The surface this binder covers on its target, an acyl-CoA thioesterase, combines a proline-containing stretch of strand and loop, neighbouring loops, and a helix bearing both charged and hydrophobic side chains. The binder is a helical miniprotein of 92 residues.

Target sequence: MTSQVSQPTQRAEKLTFPVPIRWSDQDANGHVNNARILTLVEEGRIQAGYRWWGANPDESSPRVVRAMSVDYRNAVHYGPETTIDVWISRIGTTSYTVSQELFQQGRSCVSAEVVIVILDRDTRQPLALPESIRETLHANLFSDQTPQN

Starting binder: SNYYIDELLAALKPISPEAYEVGKRIAENYDTMPGPLQMFLAYLEVAVERGGNPLYIEAARERLAEMTKESAEMKADMQELIDLIEEAFANR

Co-folded model of the target and the binder:
Amino acid sequence: MTSQVSQPTQRAEKLTFPVPIRWSDQDANGHVNNARILTLVEEGRIQAGYRWWGANPDESSPRVVRAMSVDYRNAVHYGPETTIDVWISRIGTTSYTVSQELFQQGRSCVSAEVVIVILDRDTRQPLALPESIRETLHANLFSDQTPQN
Amino acid sequence: SNYYIDELLAALKPISPEAYEVGKRIAENYDTMPGPLQMFLAYLEVAVERGGNPLYIEAARERLAEMTKESAEMKADMQELIDLIEEAFANR
Repeated sequence: MTSQVSQPTQRAEKLTFPVPIRWSDQDANGHVNNARILTLVEEGRIQAGYRWWGANPDESSPRVVRAMSVDYRNAVHYGPETTIDVWISRIGTTSYTVSQELFQQGRSCVSAEVVIVILDRDTRQPLALPESIRETLHANLFSDQTPQN
Repeated sequence: SNYYIDELLAALKPISPEAYEVGKRIAENYDTMPGPLQMFLAYLEVAVERGGNPLYIEAARERLAEMTKESAEMKADMQELIDLIEEAFANR
């Protein structure tokens, strides 16, 4: 047990990563195609996972994507500075939601919400989130639900 | 089979034969490509493609700093790769 105070702030910051778009990611219309965008979004989520869970993910209860929604607001191009924000936006009993937002030149181009569930390895039924996982999720929850004022 | 390393090696060969050989050594000493290594290589590929762009070099450096399970030898090779790429573009 550490003796230091590790109280997190009431508001976690979103994680932000550069997005490594390659010339070859463009389609014939000069836009990064939508399937490649999903891969880039997943890579952002993977990087966030290493920040949140480190090298010791709990392997006894597999994590699976249950649902994903993606809103393609603006075309994504090769060249402009591109970043992706990643945060926890909801914590449920057996699931949590990872939200992501990809920006080019300060403009929101893609937003995604990914519902992740933890399953029992044998029965494939949802399990309640283990306490250690809940603690990490809460430390990284971005609380945009505080009333605006 | 390792898409990111193959693309990076192809990009490195014409600009730094020494970086190319370090990259090959990294590839030869790792049977699977874990997520942090995959992202490290993806960032370096884009850095090379964009003329040694420091945003992506720094992103690769951050991924390396987060790798706590890799051997000291592997981490030294990864750091050497960053240094060689930076050197290759410092004279442009």

Every structure and change in binding here comes from a model's assessment of the interface, so nothing is measured.

Is E66A predicted to be good or bad for binding?

Result: Good. Glu66, in binder helix 4, forms a salt bridge with target Arg51, whereas alanine rests against target Tyr50. The binder shifts, bringing its Met39 onto target Leu40 and its Ala42 onto target Pro20 and Arg22. This new seating may outweigh the contacts lost. E66A is carried forward.

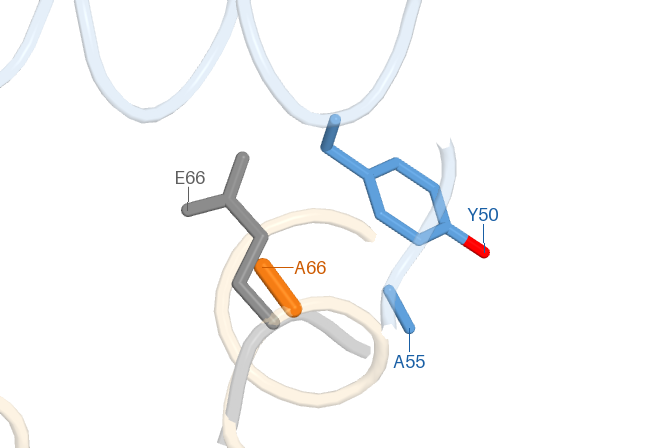
E66A near target Tyr50 and Ala55, with the old binder laid onto the new pose (old side chain gray, new orange, target residues blue). Dashes in these pictures mark polar contacts in a single prediction; the text follows the consensus of the predictions, so the two can differ.

Are Y4W and E45A together a predicted help, a hindrance, or neither?

Result: A large hindrance. In the best design so far, binder Tyr4 and Glu45 both contact target Arg22. The candidate cannot be placed reliably, perhaps because that hold is disturbed, though neither mutation can be blamed alone.

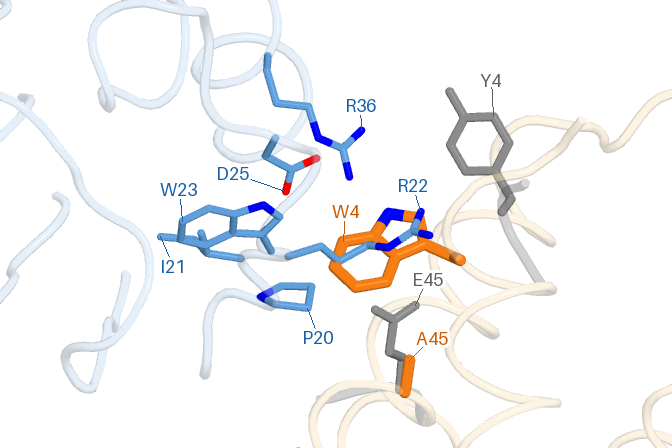
Y4W and E45A laid onto the earlier pose, near target Pro20, Arg22 and Trp23.

What do Y43N and N53D do to predicted affinity?

Result: They reduce it sharply. Tyr43, in binder helix 3, lies against target Pro20 and hydrogen-bonds to target Glu43 and Gln47. Asparagine keeps only the proline contact, probably for lack of reach. Binder loop position 53 also loses a faint contact with target Glu81, so the blame may be shared.

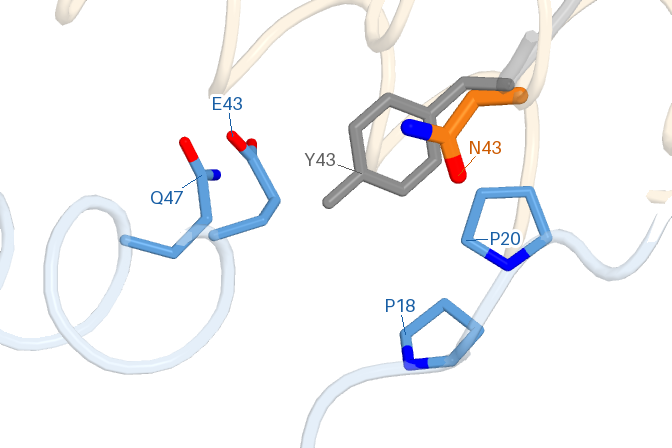
Y43N beside target Pro18, Pro20, Glu43 and Gln47.

Is the target expected to be bound less tightly after E49I and Y56K?

Result: Yes, far less tightly. Binder Glu49 hydrogen-bonds to target Tyr78, while binder Tyr56 covers target Pro18 and Pro20 and bonds to the backbone between them. No dependable pose emerges, plausibly because isoleucine lacks a polar tip and lysine lacks a flat ring.

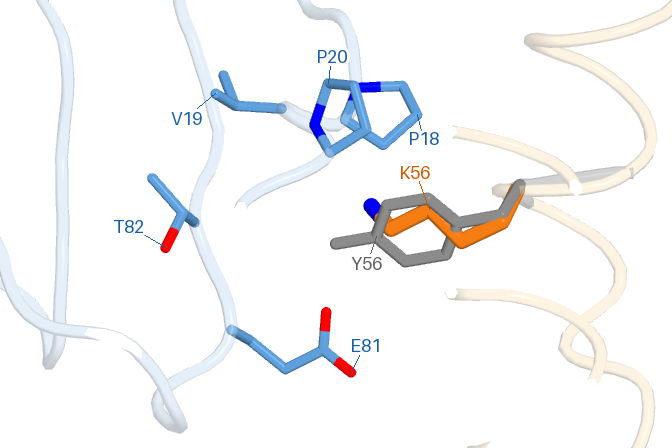
Y56K laid onto the earlier pose, near target Pro18, Val19 and Pro20.

Would an E62K candidate lose grip on the target?

Result: Yes, its predicted grip loosens greatly. Glu62, in binder helix 4, pairs with target Arg51, but lysine only grazes target Gln47. Binder Arg63 also loses packing against the target helix. The likely problem is giving up a salt bridge for little in return.

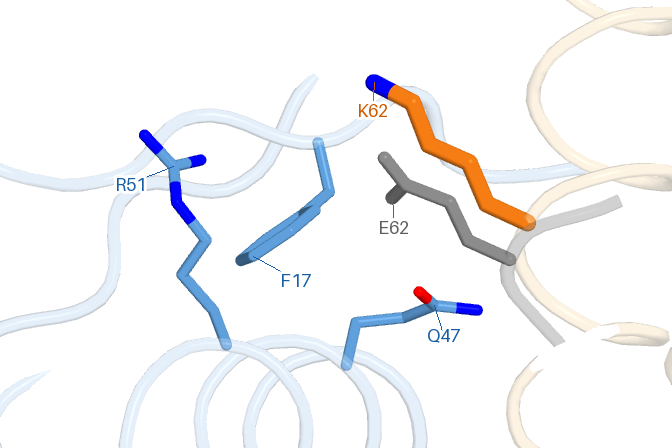
E62K beside target Phe17, Gln47 and Arg51.

Good or bad for predicted binding: Y43W with T68S?

Result: Very bad. Binder Tyr43 fits among target Pro20, Glu43 and Gln47, while binder Thr68, in a loop, only brushes the target. The model finds no convincing arrangement for the candidate. Tryptophan's bulk and missing hydroxyl are plausible causes, but the pair does not isolate them.

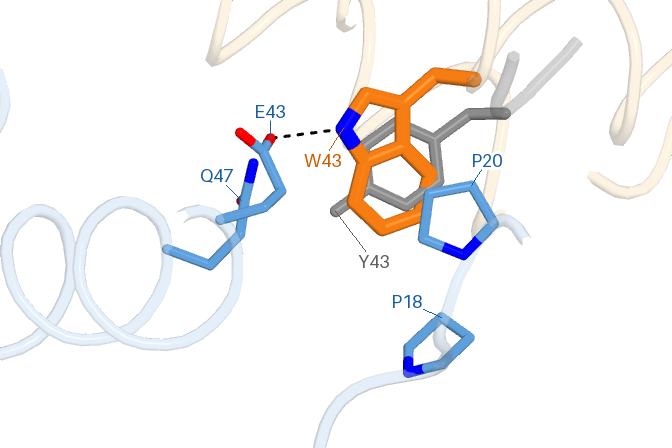
Y43W beside target Pro18, Pro20, Glu43 and Gln47.

What is the verdict on M39E: a help, a hindrance, or neither?

Result: A major predicted hindrance. Met39, in binder helix 3, nestles against target Leu40 and Glu43. With glutamate, the binder's position becomes uncertain. A charged group probably sits poorly against leucine, especially with another acid close by.

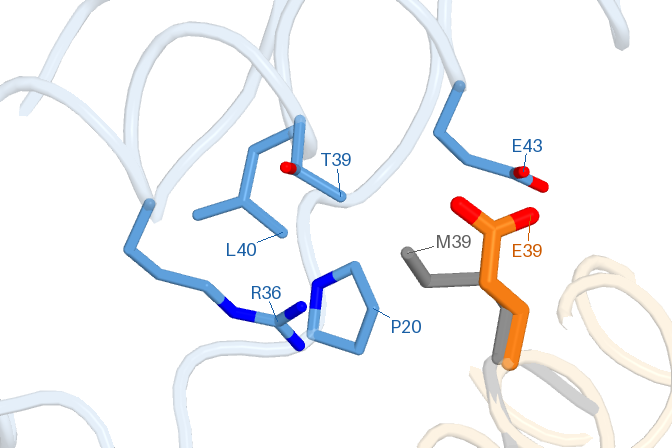
M39E laid onto the earlier pose, near target Pro20, Leu40 and Glu43.

What does Q38K do to predicted affinity?

Result: It raises it. Neither glutamine nor lysine at this position in binder helix 3 touches the target consistently, so the contacts do not explain the gain. Q38K joins E66A in the best design so far.

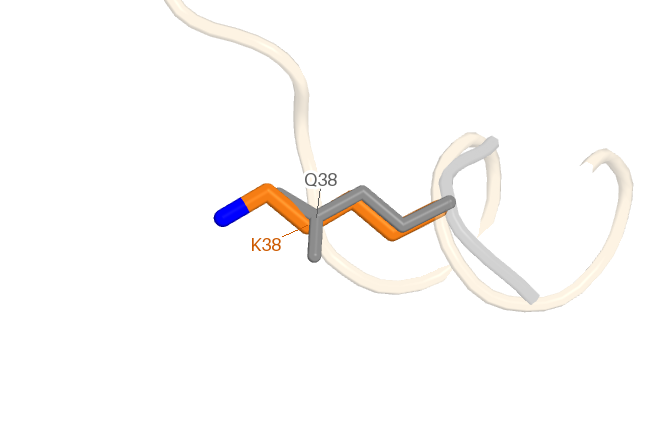
Q38K, with no target residue near enough to draw.

Will the target be bound less tightly after A59L?

Result: Yes, far less tightly, by prediction. Ala59, in binder helix 4, touches target Pro18, and its backbone hydrogen-bonds to target Gln47. Leucine keeps the proline contact but loses the bond, and binder Met39 and Ala65 leave target Leu40 and Tyr50, respectively. A larger side chain may prevent close seating.

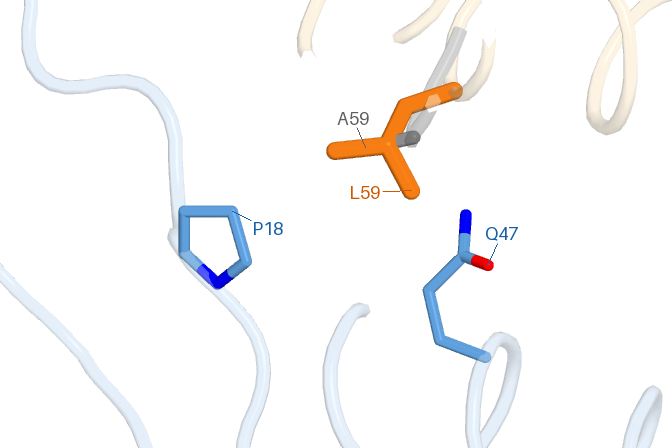
A59L beside target Pro18 and Gln47.

If the R63A candidate were made, would it lose grip?

Result: Yes, its grip is expected to loosen. Arg63, in binder helix 4, forms a salt bridge with target Glu43 and leans on target Ile46. Alanine reaches neither, which probably explains the decline. The binder also shifts, and its Tyr43 loses the hydrogen bond to target Glu43.

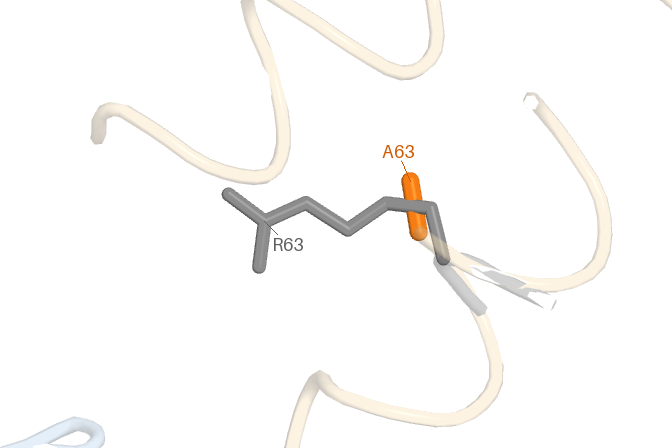
R63A, with the old binder laid onto the new pose and no target residue near enough to draw.

Are Y3E and E62R together good or bad for predicted binding?

Result: Good. Binder position 3 makes no lasting target contact before or after. Binder Arg62 gives up the salt bridge but spreads across target Phe17, Gln47, Tyr50 and Arg51, hydrogen-bonding to Gln47. These contacts, which lysine did not achieve, may outweigh the like charge of Arg51, although Y3E could contribute too. Both mutations are carried forward.

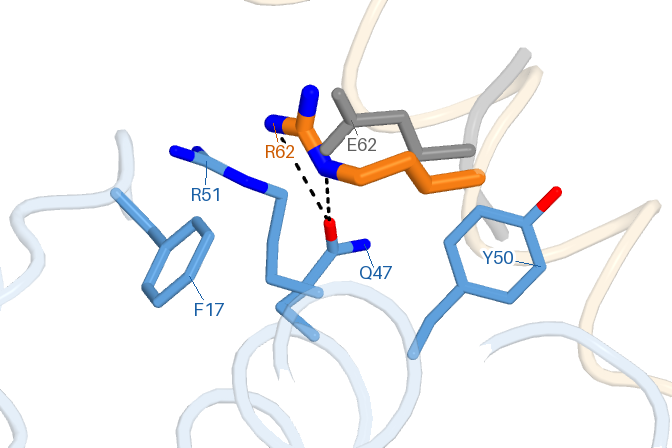
E62R beside target Phe17, Gln47, Tyr50 and Arg51.

Do Y43V and E49Q help modelled binding, hinder it, or neither?

Result: They hinder it severely, leaving no trustworthy pose. Valine cannot supply the hydrogen bonds from binder Tyr43 to target Glu43 and Gln47. Glutamine could in principle keep the bond from binder Glu49 to target Tyr78, so Y43V is the likelier, though unproven, cause.

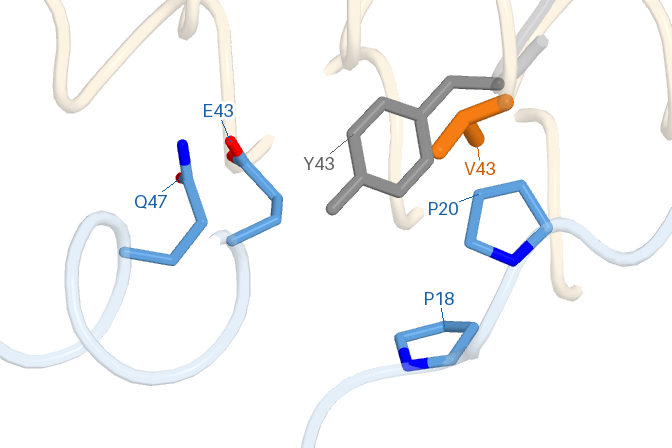
Y43V beside target Pro18, Pro20, Glu43 and Gln47.

How do A59E and T68V affect predicted affinity?

Result: They reduce it greatly. Binder Glu59 gains a salt bridge with target Arg51 but loses alanine's backbone bond to target Gln47. Binder Met39 leaves target Leu40, and binder Tyr43 leaves target Glu43. Binder position 68 stays marginal, so extra bulk at 59 is the more plausible cause.

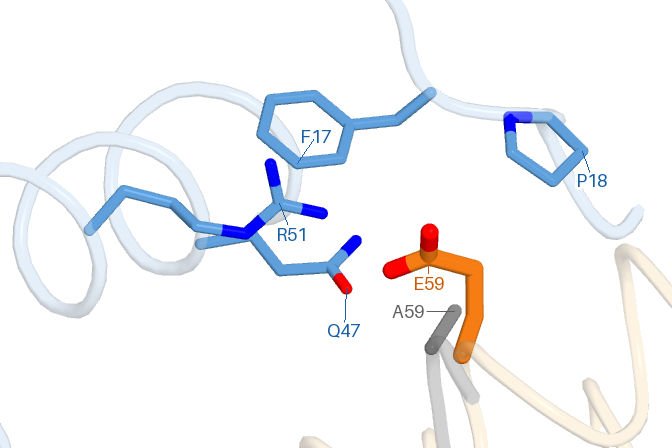
A59E beside target Phe17, Pro18, Gln47 and Arg51.

Will the target be held less tightly after Y4W and R63L?

Result: Yes, much less tightly in the model. Binder Trp4 still touches target Arg22 but lacks tyrosine's hydrogen bonds to it. Binder Leu63 meets target Tyr50 in place of Glu43 and Ile46, and the pose moves. Losing either set of polar contacts could account for the drop.

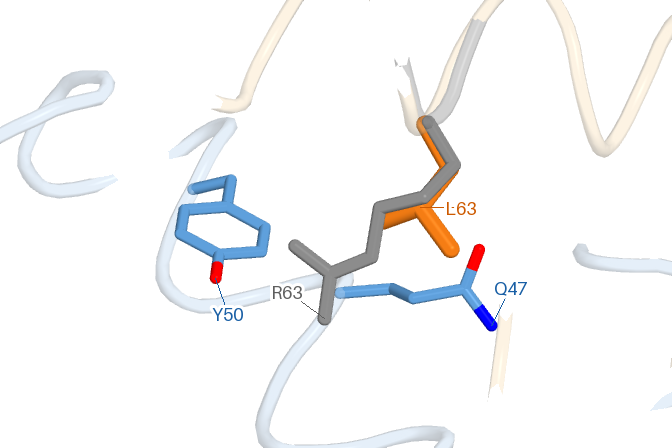
R63L near target Gln47 and Tyr50, with the old binder laid onto the new pose.

Would a candidate with M39K and E45A lose grip?

Result: Yes, its predicted grip loosens drastically, and its placement is unreliable. Lysine puts a charge where binder Met39 meets target Leu40, while alanine removes the salt bridge from binder Glu45 to target Arg22. Either or both may be responsible.

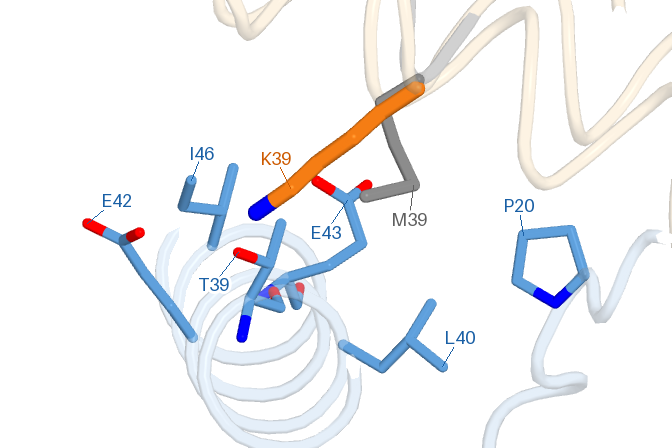
M39K laid onto the earlier pose, near target Leu40, Glu43 and Ile46.

The best design overall carries Y3E, Q38K, E62R and E66A. It is predicted to bind far better than the start, with a confidently modelled interface.

Final binder: SNEYIDELLAALKPISPEAYEVGKRIAENYDTMPGPLKMFLAYLEVAVERGGNPLYIEAARRRLAAMTKESAEMKADMQELIDLIEEAFANR

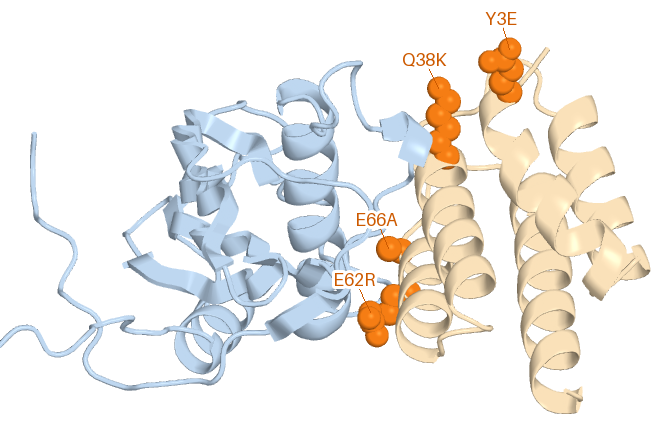
The final complex, with the target pale blue, the binder pale orange and the side chains changed from the start as orange spheres.

The predictions favor a binder that covers the target's prolines with close packing and meets its helix with long side chains able to form hydrogen bonds. Binder Ala42, Tyr43, Val46, Tyr56 and Ala59 cover target Pro18 and Pro20. Along the target helix, the preferred binder residues are an uncharged Met39 against Leu40, Tyr43 bonding to Glu43 and Gln47, Arg63 pairing with Glu43, and Arg62 spanning Gln47, Tyr50 and Arg51. Binder Tyr4 and Glu45 hold target Arg22, and binder Glu49 holds target Tyr78. The evidence for binder Arg62 and positions 4, 43, 45, 49 and 56 comes only from paired mutations.

The predictions also favor alanine at binder positions 59 and 66 and, for unclear reasons, lysine at 38. They argue against charge at 39, bulk at 59, lysine at 62, shortening Arg63 and replacing the interface tyrosines. Overall fit appears to matter more than adding any one salt bridge.